# Interface replacements in a nanobody designed against acireductone dioxygenase

Target, acireductone dioxygenase: MVWAWYMDDSCEDQRKPHRLQPEQPVTLEQLRALGVHSYTLDADNYETDPALAKIRKENNYTWMDIINIHKDTLPNYEEKLKIFYEEHLHLDDEIRYILEGSGYFDVRGKDERWIRISMQKGDLITLPAGIYHRFTLDENEQDVPELLPVLSGSAVHCSAFG

Starting nanobody (VHH): DVQLVESGGGLVQAGGSLRLSCAASGFTFRHTSMYWGRQAPGKGREWVSGISLDGEGAAYASSVKGRFTISRDNAKNTLYLQMNNLKPEDTALYYCVKPAFGLDGGRDVLRDDDYWGQGTQVTVSS

A model of the two together, with the target as the first chain:
């Protein structure tokens, strides 16, 4: 299950929680009001999971990839981590789904404040077209072996990394 | 070690057809989107087509759309390109490509750190 909160404005390590004091949690209903829908699915059986298949079919998410974010297997690892954390948007709806490990997906709220979404194995979020977002590893295990970017069947023109 | 071995190239007359195959090993093929790229004599590398890991999504360069069909067989770790209505402009060395990076889909982009096979020559005579 995802957990979300408004971020502080600290310039500390991006992998820290960045919770406000006192903490300002963000509910699933608040995320839904931004068009961000969350699910908890069976990541170990994603290939045959009818719940994932339903989400993909209902949203026309025809393109799917899996990425392992690990220092030893991801070429240009440090440069790519910086690119992941740059604020960006896409013209198509997207899925982010954690198959192993954990991480943070940040989204802009309606007041332009950053909302940090903590995601664990089995957590899936949909990101509506046009929402500003970014990704970072957290302070847990450094191996986030698989992220699953699922895009609509429309042509997508993203800036190439590097 | 990632290994990509292309086959099925050859000499064909304009309007003809060929089917390319790529045998993949050294990685979990069913978890990876795959591309076809090509390089014509004296030209840079060109992205031709891509397919999502489960085959549900496919994309094509405008120069081949409607004539080429990408497909995959995850049980056989094999990528395919069916090429119909071939033109002399399609003459090139055709490469099977495993993208090194796919967080944002990565489709229609060839990168220096992608994995490339040795290629199979396709020659289309007029």
């Amino acid at each position: 299950m995802v957990w979300a909160w408004y971020m502080d404005d600290s310039c500390e390590d991006q992998r820290k929680p960045h919770r406000l004091q006192p903490e300002q949690p963000v509910t699933l209903e608040q995320l839904r009001a931004l068009g961000v829908h969350s699910y908890t699915l069976d990541a170990d059986n994603y290939e045959t999971d009818p719940a994932l298949a339903k989400i993909r079919k209902e949203n026309n998410y025809t393109w799917m990839d899996i990425i392992n974010i690990h220092k030893d297997t991801l070429p240009n690892y440090e440069e790519k981590l910086k690119i992941f954390y740059e604020e960006h948007l896409h013209l198509d709806d997207e899925i982010r789904y954690i198959l192993e490990g954990s991480g943070y997906f940040d989204v802009r709220g309606k007041d332009e404040r950053w909302i940090r979404i903590s995601m664990q194995k089995g957590d899936l979020i949909t990101l509506p077209a046009g929402i500003y977002h970014r990704f970072t590893l957290d302070e847990n295990e450094q191996d986030v072996p698989e992220l699953l970017p699922v895009l609509s069947g429309s042509a997508v023109h993203c800036s190439a990394f590097g | 070690d990632v290994q990509l071995v292309e086959s099925g190239g050859g000499l064909v007359q304009a309007g003809g057809s060929l089917r390319l195959s790529c045998a993949a090993s050294g990685f979990t093929f069913r978890h990876t989107s795959m591309y076809w790229g090509r390089q014509a004599p004296g030209k840079g590398r060109e992205w031709v087509s891509g397919i999502s890991l489960d085959g549900e999504g496919a994309a094509y360069a405008s120069s081949v759309k409607g004539r080429f069909t990408i497909s995959r067989d995850n049980a056989k770790n094999t990528l395919y390109l069916q090429m119909n209505n071939l033109k002399p402009e399609d003459t090139a060395l055709y490469y099977c490509v495993k993208p090194a990076f796919g967080l944002d889909g990565g489709r229609d982009v060839l990168r220096d750190d992608d994995y490339w096979g040795q290629g199979t020559q396709v020659t289309v005579s007029s």

Both chains are numbered sequentially, without an antibody numbering scheme. The site centres on the target segment from Thr62 to Ile67, where the nanobody's CDR2 loop forms backbone hydrogen bonds. CDR1 meets the same segment and target Tyr46 and Glu47, while CDR3 covers target Pro75, Asn76 and a helix bearing Lys80 and Phe84.

All structures and binding changes here come from computational prediction, not measurement. Each candidate carries replacements in the nanobody and is compared with the template, the best design up to that point.

## CDR2 and the neighbouring loops

E56I+G102P gives a better predicted binder than the starting design. Glu56 only grazes target Arg56 and Thr62, whereas Ile56 packs against Thr62. In CDR3, Pro102 rests on target Asp65, which glycine hardly reaches, although binder Ser33 loses a backbone hydrogen bond to that residue. Closer packing and a stiffer loop may both help, and the pair is carried forward.

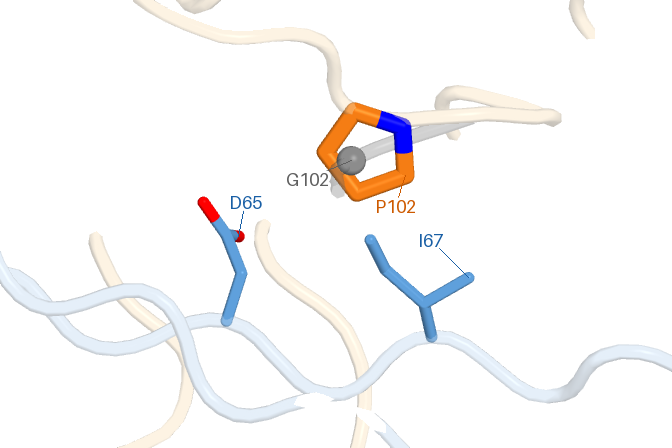
G102P beside target Asp65 and Ile67, with the old residue in gray, the new one in orange and target residues in blue. These views use one predicted model apiece and draw its polar contacts as dashes; the description keeps to bonds found in a majority of the models.

D54Y+G105L yields a far poorer predicted binder and is dropped. In the template, Asp54 forms a salt bridge with target Arg56, and Gly105 has no consistent partner. The candidate cannot be placed reliably on the target. Loss of the charge pair is a plausible cause, but leucine could also disturb CDR3.

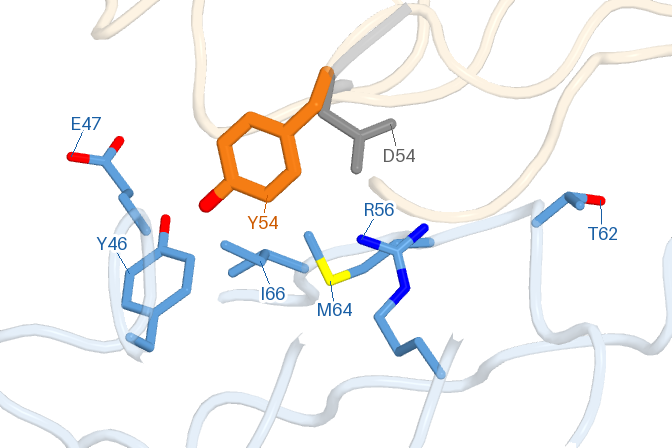
D54Y laid onto the earlier pose, near target Arg56, Thr62 and Met64.

With H31R, the nanobody is a better predicted binder. Like histidine, Arg31 hydrogen-bonds to target Tyr46 and lies against target Ile66. The pose shifts, but these unchanged contacts do not explain the gain. Arg31 enters the template.

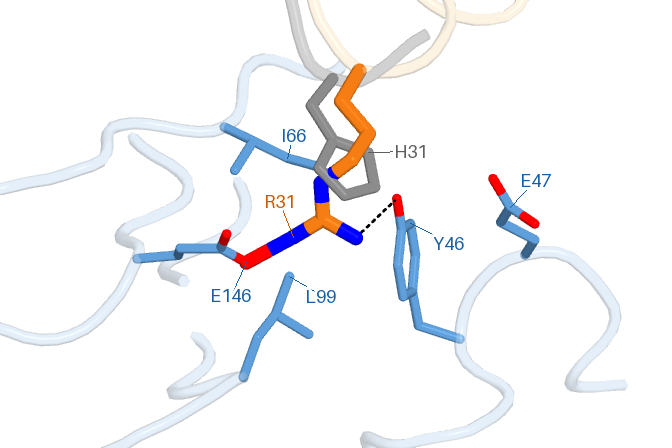
H31R among target Tyr46, Glu47, Ile66 and Glu146.

The candidate R31N+G57L+F101W is a far poorer predicted binder and is discarded. No dependable pose emerges. Asparagine shortens the side chain that reaches target Tyr46, leucine adds bulk where Gly57 pairs with the backbone of target Thr62, and tryptophan enlarges a ring seated among target Ile67, Leu74, Lys80 and Phe84. Any of these could spoil the fit.

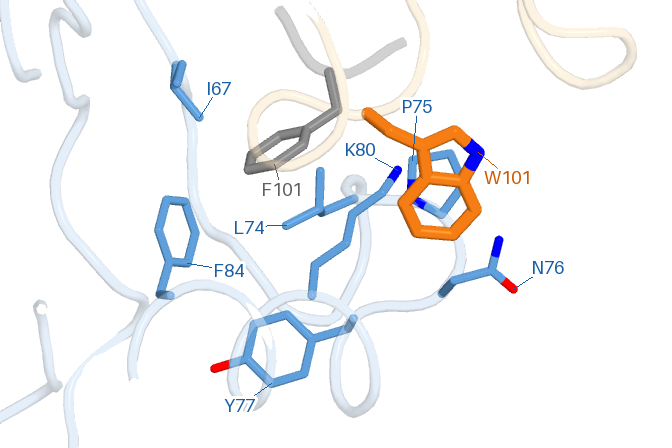
F101W superimposed on the earlier pose, with target Ile67, Leu74, Lys80 and Phe84.

## CDR3 at target Trp63 and the helix

R107G is neither a better nor a poorer predicted binder, so the template keeps Arg107. Packing on target Trp63 and His157 gives way to a faint contact with target Phe161, against which binder Ala59 also settles as the pose moves. Either the arginine contributes little or the new packing compensates.

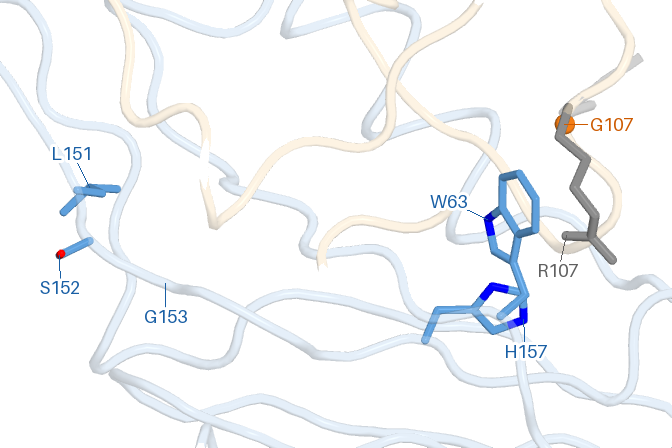
R107G with target Trp63, Leu151 and His157.

A100S+L103G+D104V produces a better predicted binder and becomes the template. Ala100 merely brushes target Pro75, whereas Ser100 packs there and hydrogen-bonds to target Lys80. Gly103 replaces a leucine with no stable contact and skims target Asp65 and Pro149. Asp104 hydrogen-bonds to target His90 but lies near the similarly charged Glu94; Val104 instead meets target Phe84.

In the shifted pose, binder Phe101 trades target Leu74 for Ile83, and binder Arg111 approaches the like charge of target Lys80. Relief of acid repulsion, nonpolar packing and the serine hydrogen bond could each contribute, but their effects cannot be separated.

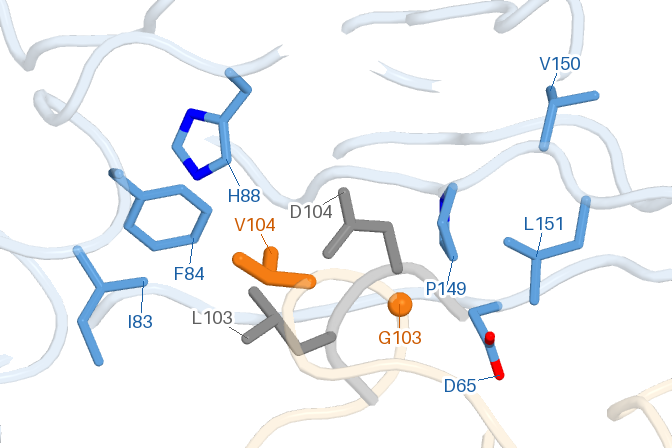
D104V and L103G near target Asp65, Ile83, Phe84 and Pro149.

## The central segment around target Met64 and Asp65

A far poorer predicted binder results from S33M+D113N, which is not retained. Template Ser33 hydrogen-bonds to target Asp65 and the Met64 backbone. Binder Asp113 touches target Pro75, hydrogen-bonds to Asn76 and forms a salt bridge with Lys80. The candidate's placement is uncertain, but methionine swaps a small hydroxyl-bearing side chain for bulk and asparagine removes a charge, so either could be responsible.

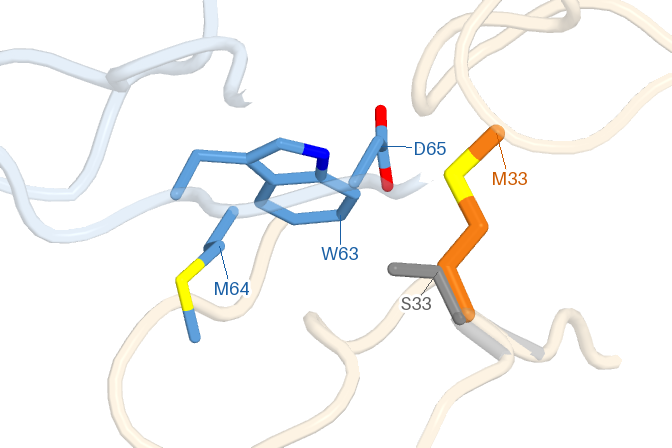
S33M facing target Trp63, Met64 and Asp65.

A59S leaves an essentially equivalent predicted binder, and Ala59 stays. Both side chains sit at the edge of contact with target Trp63, and the added hydroxyl finds no target partner. The hydrogen bond from binder Ser33 to the target Met64 backbone disappears without evident cost.

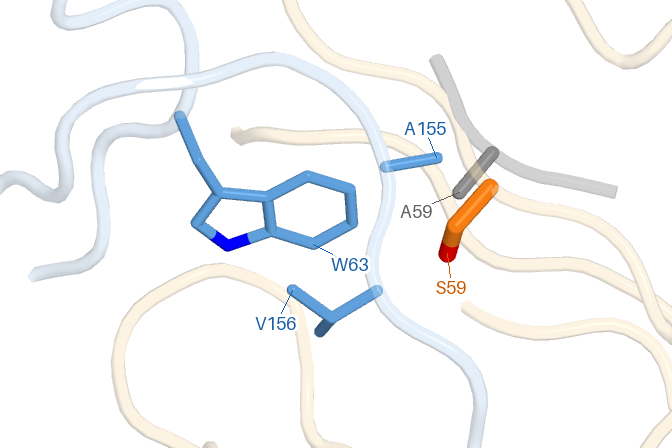
A59S beside target Trp63, Ala155 and Val156.

S52F+A59L+Y115I makes a far poorer predicted binder and is set aside. In the template, Ser52 fits against target Trp63 and Met64, Ala59 is peripheral, and Tyr115 leans on target Pro75. Phenylalanine may crowd the close approach of CDR2, although three simultaneous replacements and an unresolved pose leave the cause open.

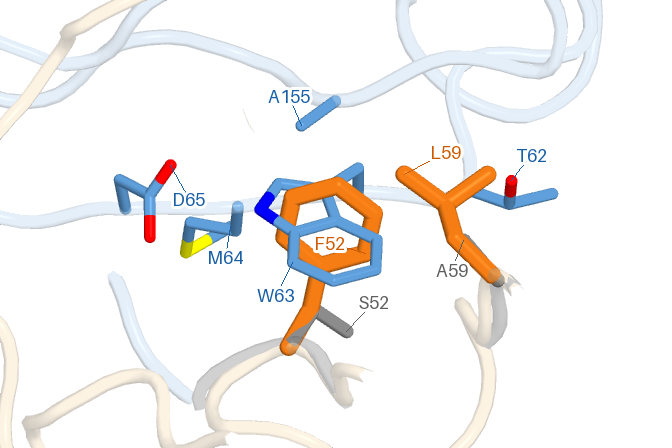
S52F and A59L laid onto the earlier pose, along target Thr62 to Asp65.

S33R alone is a far poorer predicted binder, so serine remains. Arginine packs on target Trp63 and Asp65 and even forms a salt bridge with the latter, replacing the serine's hydrogen bonds. However, binder Ser52 loses its packing on target Met64, binder Leu53 loses its backbone hydrogen bond there, and binder Ser100 leaves target Pro75. A long side chain probably obstructs close seating despite its complementary charge.

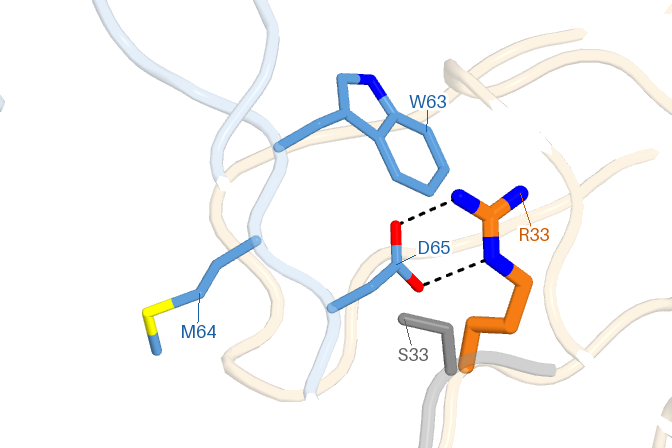
S33R with target Trp63, Met64 and Asp65.

S33I+I51S+R111K is likewise a far poorer predicted binder and is rejected. Ile33 touches target Trp63 and Asp65 but cannot supply serine's side-chain hydrogen bonds. Binder position 51 remains marginal, and Lys111 avoids the approach of Arg111 to target Lys80. As the pose moves, binder Phe101 returns from target Ile83 to Leu74, and binder Asp113 loses its packing on target Pro75. The result fits a need for a small polar residue at position 33 without isolating it.

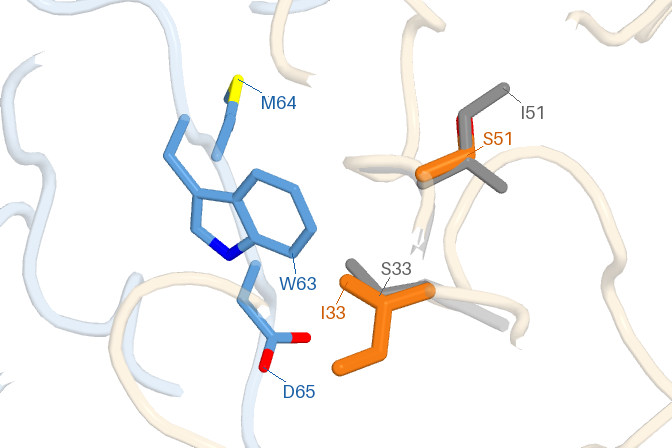
S33I and I51S near target Trp63, Met64 and Asp65.

## The CDR1 flank and CDR3 packing

R31H+R107L gives a poorer predicted binder, and both arginines are kept. In this template, Arg31 forms a salt bridge with target Glu146 as well as its hydrogen bond to Tyr46. Histidine bonds to target Glu47 instead, while retaining contact with Ile66. Leu107 keeps target Trp63 but loses Leu151. The contacts of binder Ser33 with target Met64 and binder Pro102 with target Ile67 also lapse. The earlier single replacements point to position 31 as the likelier cause.

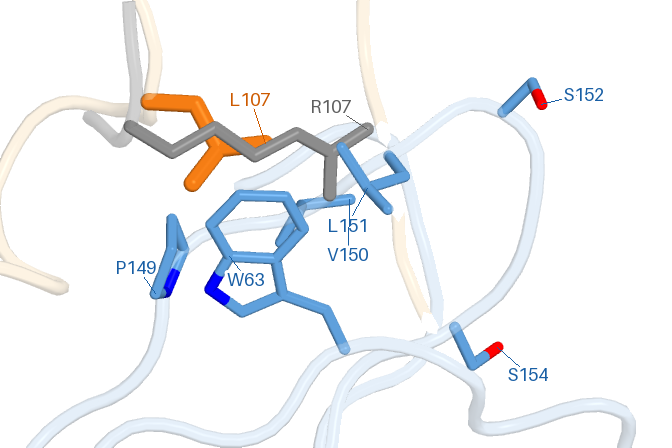
R107L among target Trp63, Pro149, Leu151 and Ser154.

F101Q makes the nanobody a poorer predicted binder and is not adopted. The phenyl ring spans target Lys80, Ile83 and Phe84, whereas glutamine contacts only Lys80, adding a hydrogen bond. Binder Ser33 loses its bond to target Met64, and binder Arg111 moves away from target Lys80. The polar contact apparently cannot make up for lost hydrophobic coverage of the helix.

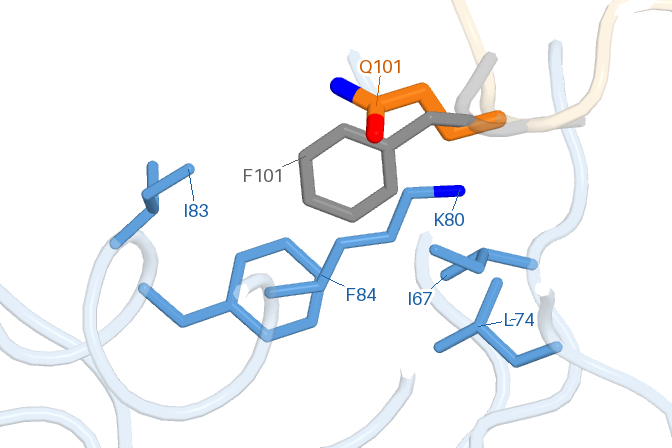
F101Q against target Lys80, Ile83 and Phe84.

The candidate I51G+V104Y is a poorer predicted binder, leaving the template unchanged. Tyr104 gives up valine's contact with target Phe84 to pack against and hydrogen-bond with His90. In the altered pose, binder Tyr35 meets target Trp63, while binder Ser33 and Arg111 again part from target Met64 and Lys80, respectively. Tyrosine may be too large for the valine's place. Gly51 still scarcely touches the target but could loosen the base of CDR2.

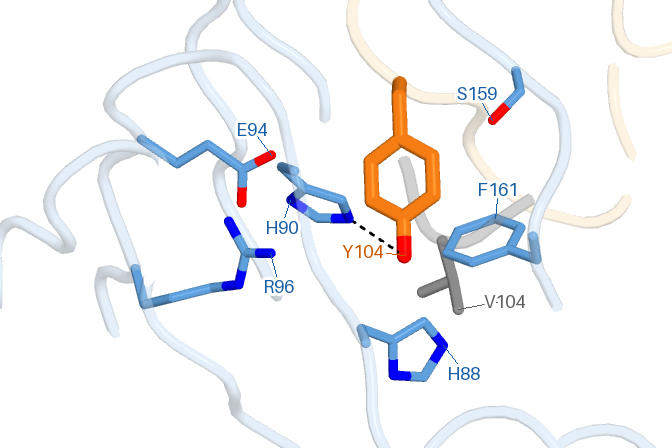
V104Y with the old binder laid onto the new pose, near target His88, His90 and Glu94.

## Flanking charge pairs and the CDR2 edge

With D54S+D113E, the design is a far poorer predicted binder, and neither replacement is kept. Serine cannot reproduce the salt bridge from Asp54 to target Arg56. Glutamate preserves the charge of Asp113, but its extra length may misalign it with target Asn76 and Lys80. No reliable pose is available to distinguish these explanations.

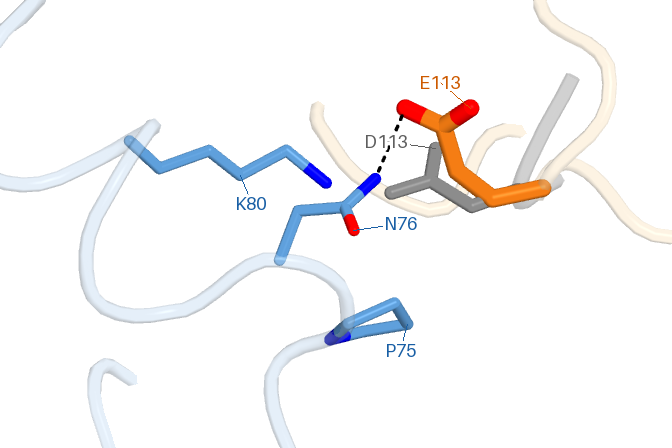
D113E beside target Pro75, Asn76 and Lys80.

A58L is a comparable predicted binder to the template, which retains alanine. Either residue only grazes target Trp63. Binder Gly103 gains a backbone hydrogen bond to target Asp65, while binder Arg31 loses its bridge to target Glu146. Target Met64 also loses packing from binder Ser52 and its backbone bond to binder Leu53. These particular contacts therefore appear exchangeable, and their loss alone need not be costly.

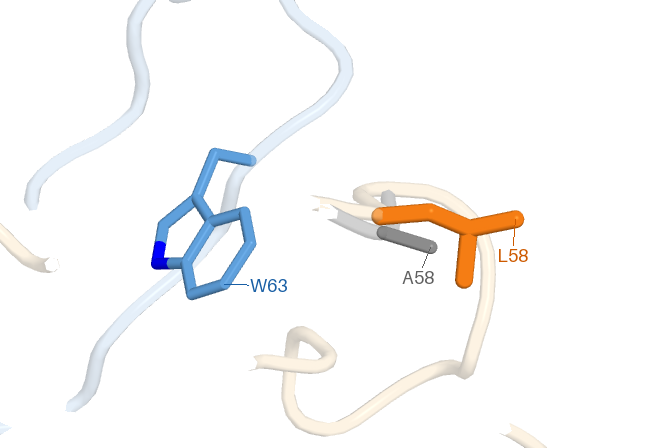
A58L next to target Trp63.

R30V+S52N+P102T yields a far poorer predicted binder and is not carried forward. Valine removes the charge that pairs with target Glu47, asparagine enlarges a residue close to target Trp63 and Met64, and threonine replaces the rigid proline lying on target Asp65 and Ile67. The complex has no well-defined pose, and the loss cannot be assigned to one replacement.

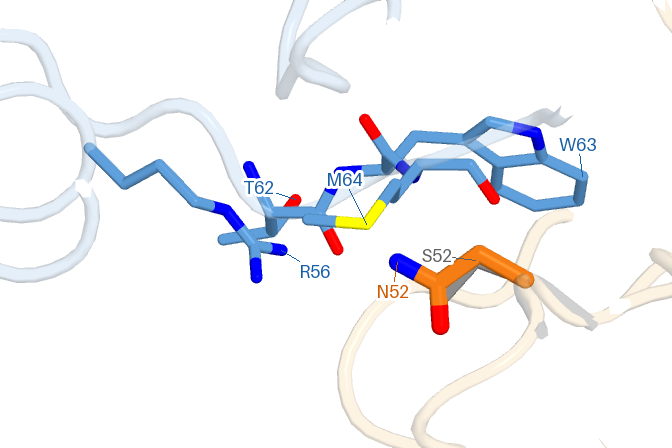
S52N superimposed on the earlier pose, with target Arg56, Thr62, Trp63 and Met64.

## The whole interface

The best design overall: DVQLVESGGGLVQAGGSLRLSCAASGFTFRRTSMYWGRQAPGKGREWVSGISLDGIGAAYASSVKGRFTISRDNAKNTLYLQMNNLKPEDTALYYCVKPSFPGVGGRDVLRDDDYWGQGTQVTVSS

This nanobody carries H31R+E56I+A100S+G102P+L103G+D104V. It is a far better predicted binder than the starting design, although confidence in its modelled interface is only moderate.

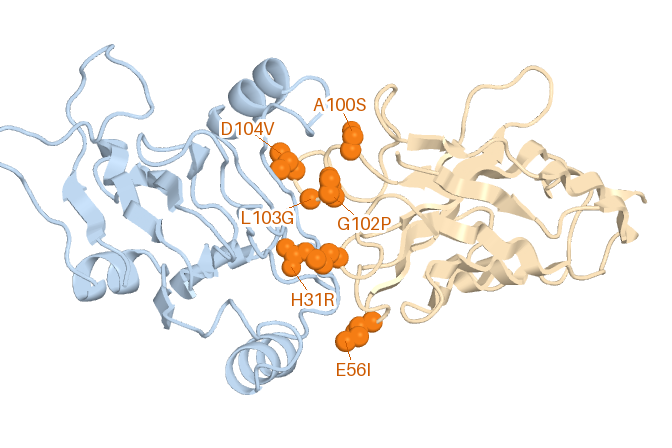
The final complex, with the target in pale blue, the binder in pale orange and side chains that differ from the start as orange spheres.

The predictions favor a binder that lies close along target Thr62 to Ile67, with CDR2 pairing through the backbones of Leu53 and Gly57. Binder position 33 is best kept small and polar, since every candidate that enlarges its serine fares far worse, even one that gains a salt bridge. Keeping Ser52 and Gly57 small also appears prudent, though that evidence comes only from combined replacements.

At the target helix, the predictions favor hydrophobic cover, most clearly from binder Phe101. Compact Val104, hydrogen-bonding Ser100 and Gly103 are supported as a group, as are Ile56 and Pro102 on the central segment. Arginine is preferred to histidine at binder position 31. The salt bridges from binder Arg30, Asp54 and Asp113 to target Glu47, Arg56 and Lys80, respectively, seem worth preserving, although none is tested alone.

Binder positions 58, 59 and 107 tolerate the single replacements tried without benefiting from them. The changes to avoid are added bulk where the binder approaches the central segment most closely, a polar residue in place of Phe101, and disruption of the aspartate charge pairs.